# Reading a Nanobody's Interface with a Complex 1 LYR Protein

The surface our nanobody covers is largely helical, with leucines set among polar and charged side chains. It belongs to a Complex 1 LYR protein domain-containing protein from saccharomyceta.

The target sequence, possibly one domain of that protein: MARRLSGLQRDVLSLYKQCMKVTYTKPRATQHHWRNYLREEFHKYLHLPKKQFSTIEHLLRTGNRKLEMFLNPQIKDIH

The starting nanobody: QVQLVESGGGSVQAGGSLRLSCAASGSTALIQKYGWFRQAPGKEREGVAALNTEDGSTYYADSVKGRFTVSLDNAKNTVYLQMNSLKPEDTALYYCAAGLFAYYGKFRPEFVNYWGQGTQVTVSA

Here is the predicted structure of the unmutated complex.
Amino acid sequence: MARRLSGLQRDVLSLYKQCMKVTYTKPRATQHHWRNYLREEFHKYLHLPKKQFSTIEHLLRTGNRKLEMFLNPQIKDIH
Amino acid sequence: QVQLVESGGGSVQAGGSLRLSCAASGSTALIQKYGWFRQAPGKEREGVAALNTEDGSTYYADSVKGRFTVSLDNAKNTVYLQMNSLKPEDTALYYCAAGLFAYYGKFRPEFVNYWGQGTQVTVSA
Repeated sequence: MARRLSGLQRDVLSLYKQCMKVTYTKPRATQHHWRNYLREEFHKYLHLPKKQFSTIEHLLRTGNRKLEMFLNPQIKDIH
Repeated sequence: QVQLVESGGGSVQAGGSLRLSCAASGSTALIQKYGWFRQAPGKEREGVAALNTEDGSTYYADSVKGRFTVSLDNAKNTVYLQMNSLKPEDTALYYCAAGLFAYYGKFRPEFVNYWGQGTQVTVSA
């Protein structure tokens, strides 16, 4: 449904924005590694048809778990 | 990284009020959604109320609308659930929940990142 699709797109953007905020908690020397990783991960979904609700839901679930992991201060860098 | 501790549960007669508190500690600055769930004996855990921290938007289950109010004290990192006009069917174990990203509407349990241990609310007829 059109309103639900718009809501899912909003949720993906919210997740992306929150992930980008977390990069500022990482050491300055590694922050660009985190941002490159996140851009690559979210880029994978740019070419998906907008009606792929199950794929978008999977992104939200897995992205939420990765965001939780990214908050671990012992994880200082990413490649 | 985030701990949630509920308090304020107890026994009350129908028509009464209670206020639950949930103190959040640890890496709380990145939390974007708080909520309350409840689970009665023999029933599935259900979302009761949610609050998005960025814009203050709230959600309530139909069964509690107009009776319950969720709020956040940012200075104390404490979430409240004000419960008025309590009914026996509100009897349950109430859980505080926190999420790392904001999304519209009810708090979905699969997106909860941190759970509290729960506080019991008992409403007698």

Every structure here, and every verdict on binding, is computed rather than measured. Positions run sequentially along each chain and follow no antibody numbering scheme. All edits are in the binder, and each step is made on, and compared with, the best design so far.

## CDR1 and the first half of CDR3

What do Q to L at position 32 and L to Q at position 100 do to the strength of the complex? They are predicted to weaken it greatly, and are dropped. Beforehand, Q32 in CDR1 hydrogen-bonds to target Q18. L100 in CDR3 bonds to that same residue through its backbone and rests against target L67, E68 and L71. Afterwards, the binder cannot be placed reliably. Exchanging polar and oily side chains may spoil both sites, but we cannot divide the blame.

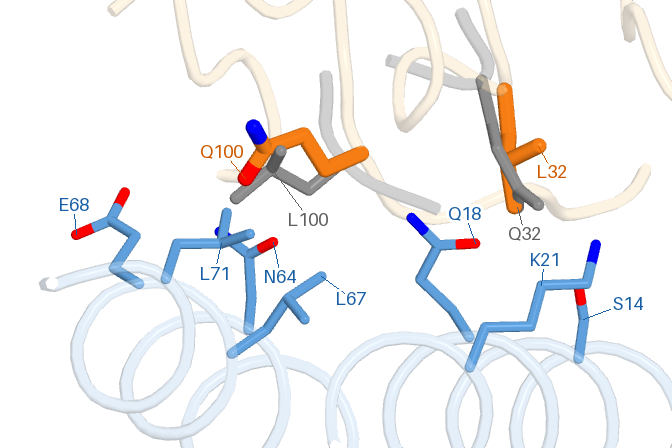
Q to L at position 32 and L to Q at position 100, with old side chains gray, new ones orange, and target residues including Q18, L67, E68 and L71 blue. Here and below, any dashes link polar atoms that lie close in one sampled model; the description keeps to bonds found in a majority of the models.

Does binding rise after K to R at position 106? No, it is predicted to stay flat, so lysine remains. Neither side chain makes a lasting contact with the target from this CDR3 position.

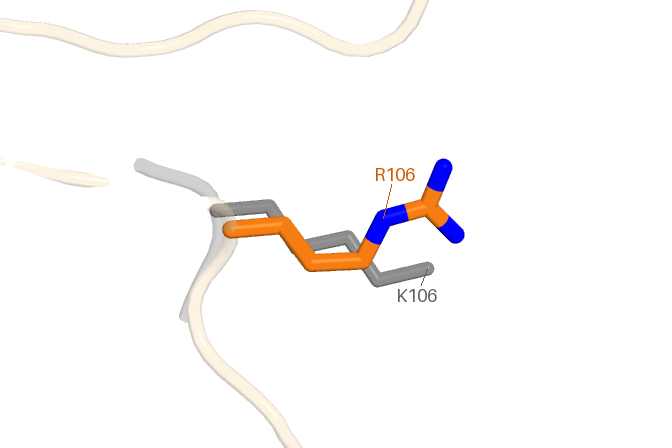
K to R at position 106, with no target residue near enough to draw.

How does Y to L at position 103 change affinity for the target? The prediction leaves it about the same, and tyrosine stays. Either residue lies against target D11, so the ring seems dispensable here. Elsewhere, binder F111 gains contact with target N64, while binder A102 loses its backbone hydrogen bond to target S14.

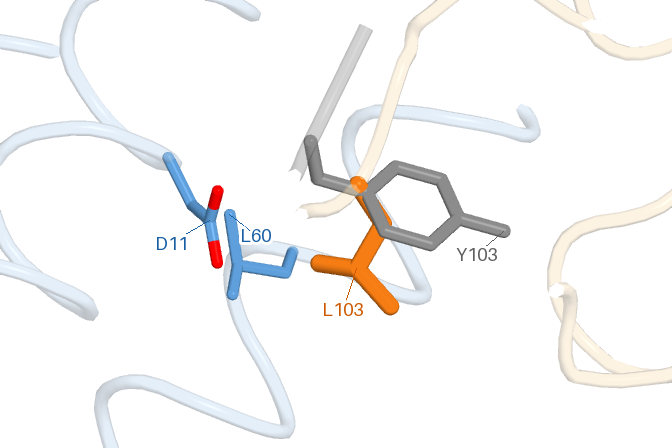
Y to L at position 103, beside target D11 and L60.

What does F to L at position 101 do to the complex? Nothing notable in predicted strength, and it is not kept. Phenylalanine spans target S14, L15, Q18, L60 and N64. Leucine retains only L15, Q18 and N64, while binder L30 picks up target K21. Apparently the ring's full reach is unnecessary.

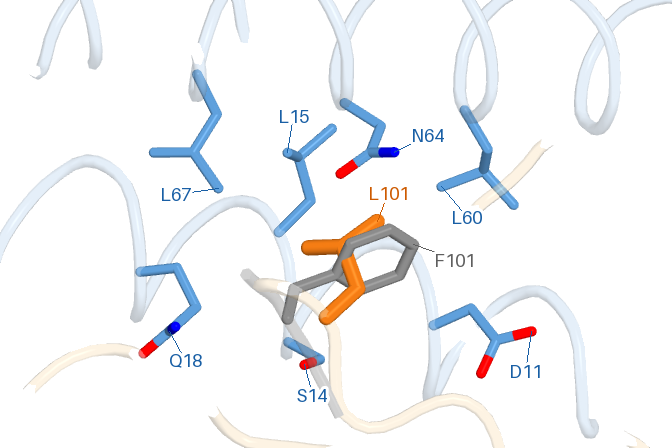
F to L at position 101, among target residues including S14, L15, Q18, L60 and N64.

## The far end of CDR3

Does binding rise with F to P at position 111 and V to Y at position 112? No, predicted binding falls steeply, and both are discarded. F111 lies on target L60 and R61, with a backbone hydrogen bond to target N64, whereas V112 only grazes target R65. The edited binder finds no dependable placement. Proline constrains the backbone and lacks an amide hydrogen, which could matter, but so could tyrosine's bulk.

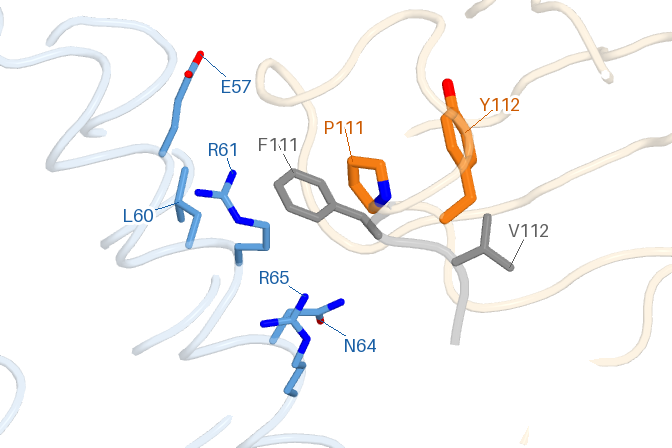
F to P at position 111 and V to Y at position 112, near target E57, L60, R61, N64 and R65.

How does F to W at position 111 change affinity? It lowers the computed affinity, so phenylalanine stays. Tryptophan touches the same target L60 and R61 and keeps the backbone bond to N64. The contacts do not explain the loss, though the larger ring may fit less comfortably.

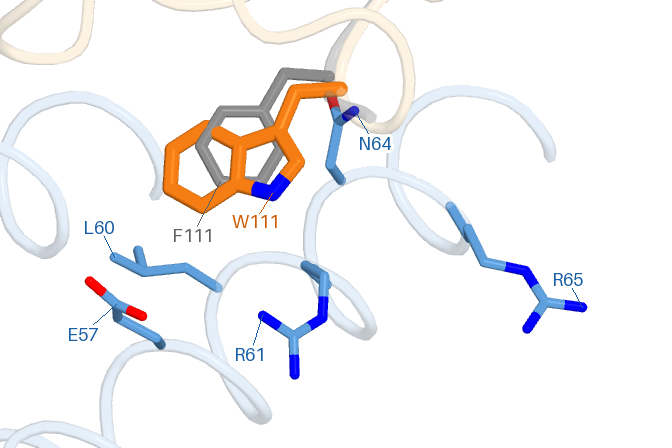
F to W at position 111, near target E57, L60, R61, N64 and R65.

## Around the target's charged side chains

What do Q to E at position 32 and K to R at position 106 do to the strength of the complex? Little, by the prediction, and the pair is set aside. Glutamate still leans on target Q18, but trades the hydrogen bond there for a salt bridge to target K21, perhaps an even exchange. Binder position 106 again has no steady partner.

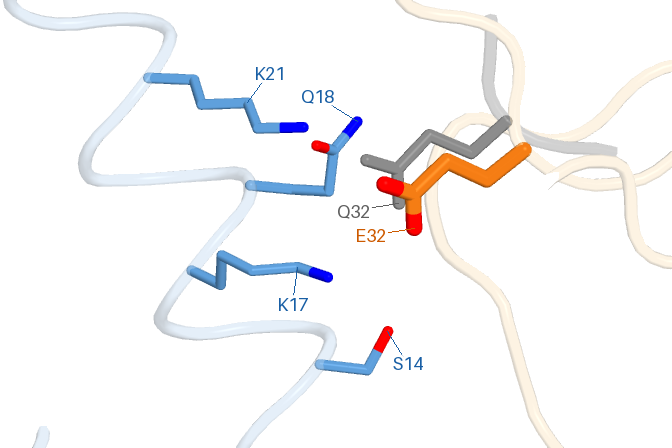
Q to E at position 32, with target S14, K17, Q18 and K21.

Does binding rise after Y to L at position 104? No, modelled binding holds level, and tyrosine is retained. Tyrosine only brushes target R10 and D11, while leucine settles against R10 and makes a backbone hydrogen bond to D11. Notice that added contacts need not make a better design.

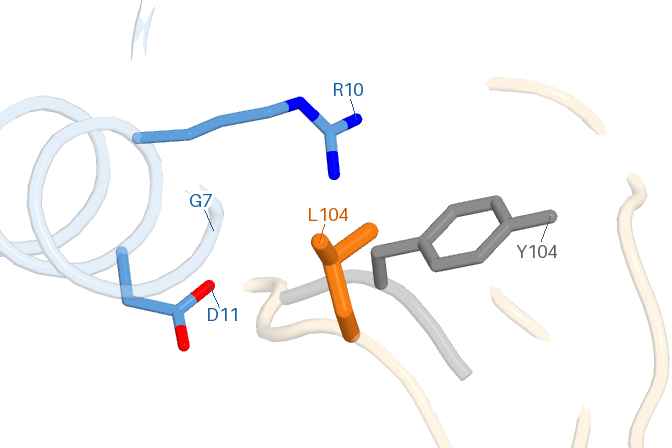
Y to L at position 104, with target G7, R10 and D11.

How do K to R at position 106 and E to D at position 110 change affinity? They are expected to raise it, and both enter the best design so far. E110 scarcely reaches target N64 and R65. D110 sits against target R61, forms a salt bridge with it, and makes a backbone hydrogen bond to R65. Position 106 still has no stable contact, and its edit did little alone, so aspartate is the likely cause. Its shorter side chain may place the same negative charge more usefully.

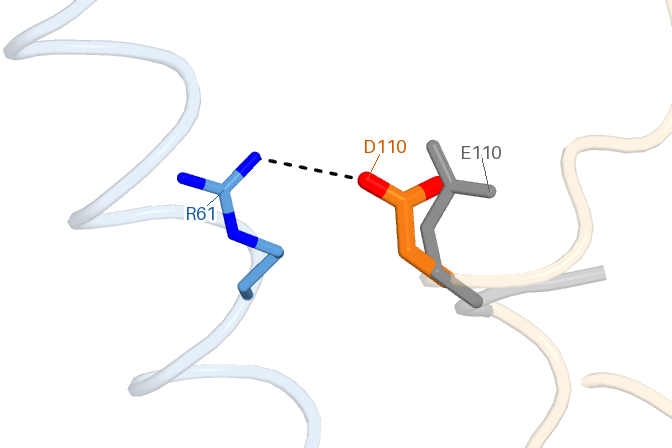
E to D at position 110, beside target R61.

## CDR3 along target E57 to L71

What do L to I at position 100 and R to S at position 108 do to the complex? They sharply reduce its predicted strength, and neither is kept. Isoleucine preserves leucine's contacts with target Q18, L67 and L71 but loses E68. Serine gives up arginine's salt bridge to target E57. Binder F111 and N113 also lose hydrogen bonds to target N64, although F111 now presses against it and binder F101 reaches target D11. Either edit, or both, could be responsible.

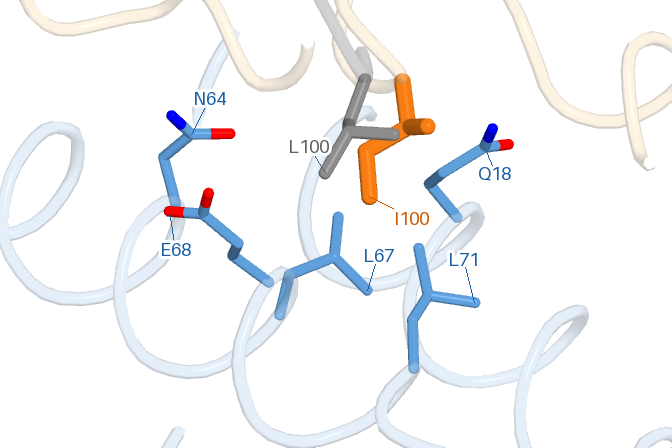
L to I at position 100, with target Q18, N64, L67, E68 and L71.

Does binding rise after D to I at position 110 and F to T at position 111? No, the computed binding drops a long way, and we keep neither. With no trustworthy bound arrangement, there are no new contacts to read. The pair removes both the charge that met target R61 and the ring that covered target L60 and R61, plausibly undoing this part of the interface.

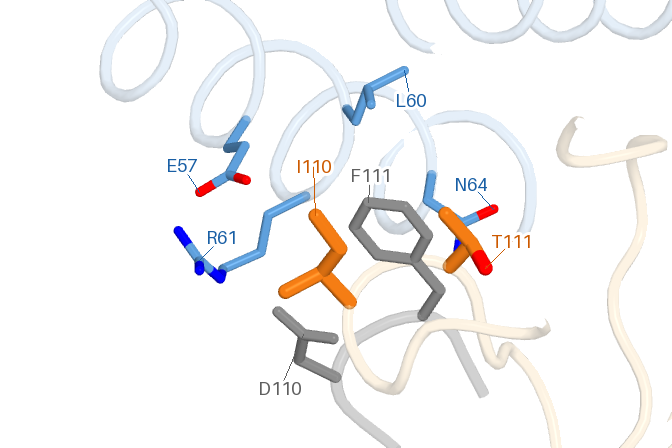
D to I at position 110 and F to T at position 111, with target E57, L60, R61 and N64.

How does L to Y at position 100 change affinity? It is predicted to lower it greatly, so leucine stays. Tyrosine keeps the backbone bond to target Q18 and still meets L67, E68 and L71. Binder A102 loses its bond to target S14, but that also happened harmlessly when we edited position 103. The contacts leave this result unexplained; a long, rigid ring may simply be a poor shape for the site.

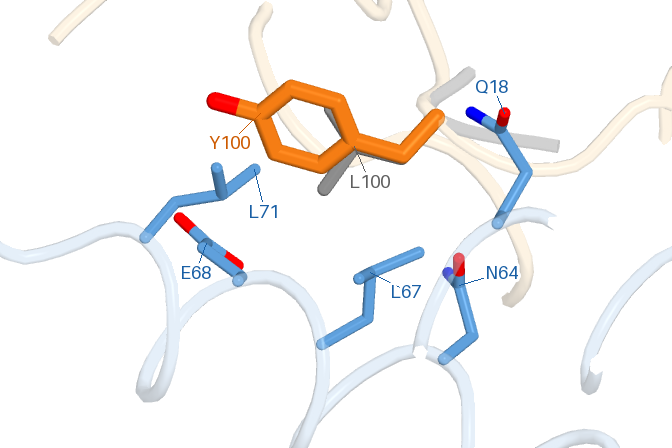
L to Y at position 100, with target Q18, N64, L67, E68 and L71.

What does R to Y at position 108 do to the strength of the complex? It weakens the modelled complex, and arginine remains. R108 pairs with target E57, whereas tyrosine holds no consistent contact. This single edit suggests that the salt bridge is worth having, even with the positive charge of target R61 close by.

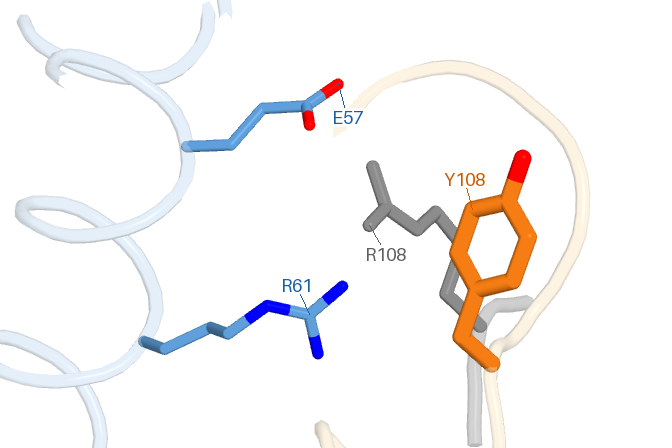
R to Y at position 108, near target E57 and R61.

## The loops around target D11 to Q18 and E57

Does binding rise after F to V at position 101? Yes, predicted binding rises, and valine joins the best design so far. Just before this step, phenylalanine touches target S14, L15 and N64; valine touches S14, L15 and Q18. Binder Y103 and F111 now close against target N64, with Y103 adding a hydrogen bond. Bonds from binder A102 to target S14 and from binder N113 to target N64 are lost. Since leucine made little difference in an earlier design, removing the ring may not suffice. Perhaps the still smaller valine lets its neighbours draw in.

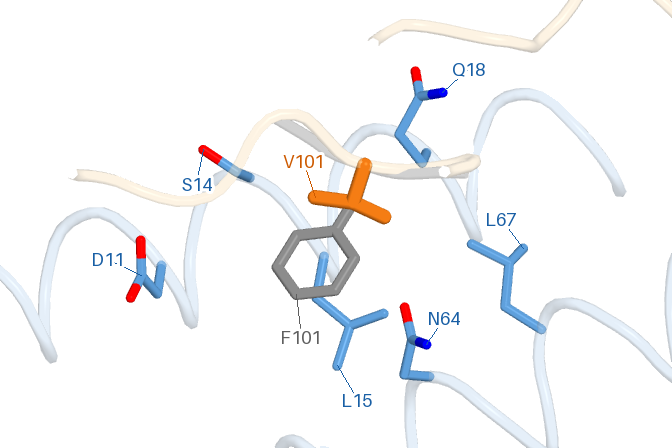
F to V at position 101, with target D11, S14, L15, Q18, N64 and L67.

How do K to L at position 33 and G to R at position 105 change affinity? Hardly at all, as computed, so neither is carried forward. These positions, in CDR1 and CDR3 respectively, lack steady target contacts before and after. Binder R106 gains salt bridges to target D11 and E57, with no evident benefit. The cost of drawing charges out of water may offset their attraction.

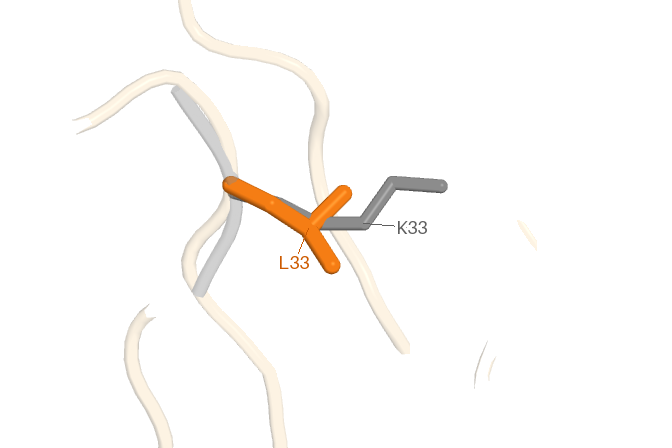
K to L at position 33, with no target residue near enough to draw.

What does P to A at position 109 do to the complex? Its expected strength barely moves, and proline stays. Neither residue engages the target steadily, and CDR3 seems not to depend on proline's stiffness here.

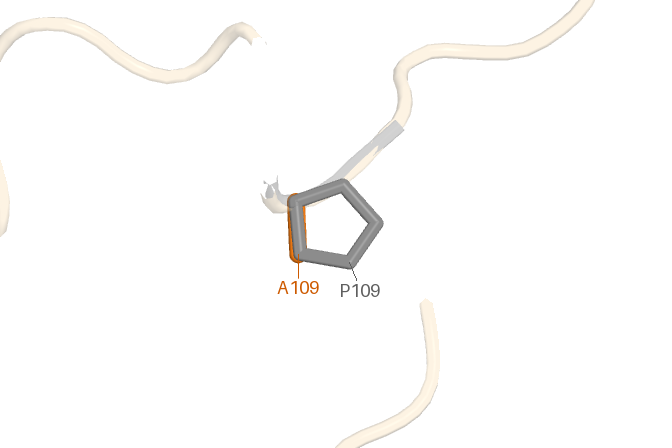
P to A at position 109, with no target residue near enough to draw.

## The interface as a whole

The best design overall carries F to V at position 101, K to R at position 106 and E to D at position 110. It is predicted to bind far better than the start, with moderate confidence in the modelled interface.

Its sequence: QVQLVESGGGSVQAGGSLRLSCAASGSTALIQKYGWFRQAPGKEREGVAALNTEDGSTYYADSVKGRFTVSLDNAKNTVYLQMNSLKPEDTALYYCAAGLVAYYGRFRPDFVNYWGQGTQVTVSA

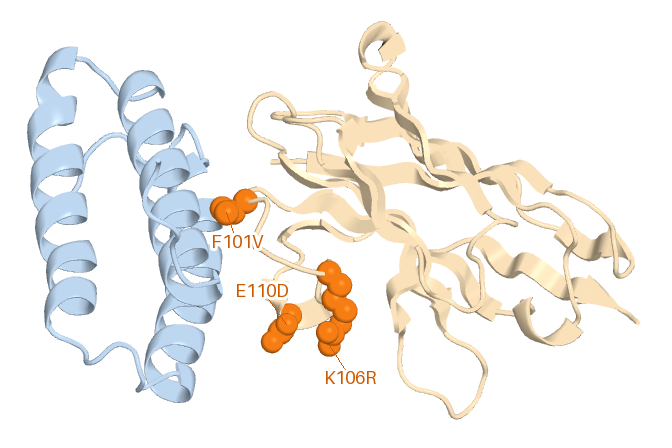
The whole final complex, with the target pale blue, the binder pale orange, and side chains that differ from the start as orange spheres.

So what does this target want from a binder? The predictions favor an interface carried mainly by CDR3, with hydrophobic side chains of particular sizes: leucine at 100 against target L67 and L71, a compact valine at 101 against target L15, and phenylalanine at 111 over target L60 and R61. They also favor complementary charges, with arginine at 108 for target E57 and aspartate at 110 for target R61. Around these, binder L30 and Q32 hydrogen-bond to target Q18, and binder Y103 to target N64.

The edits tried at 33, 103 to 106 and 109 made little predicted difference, as did glutamate at 32. The predictions argue against tyrosine at 100, tryptophan at 111 and losing the charge at 108. They also warn, though only through paired edits, against glutamine or isoleucine at 100, proline or threonine at 111, and removing the acid at 110.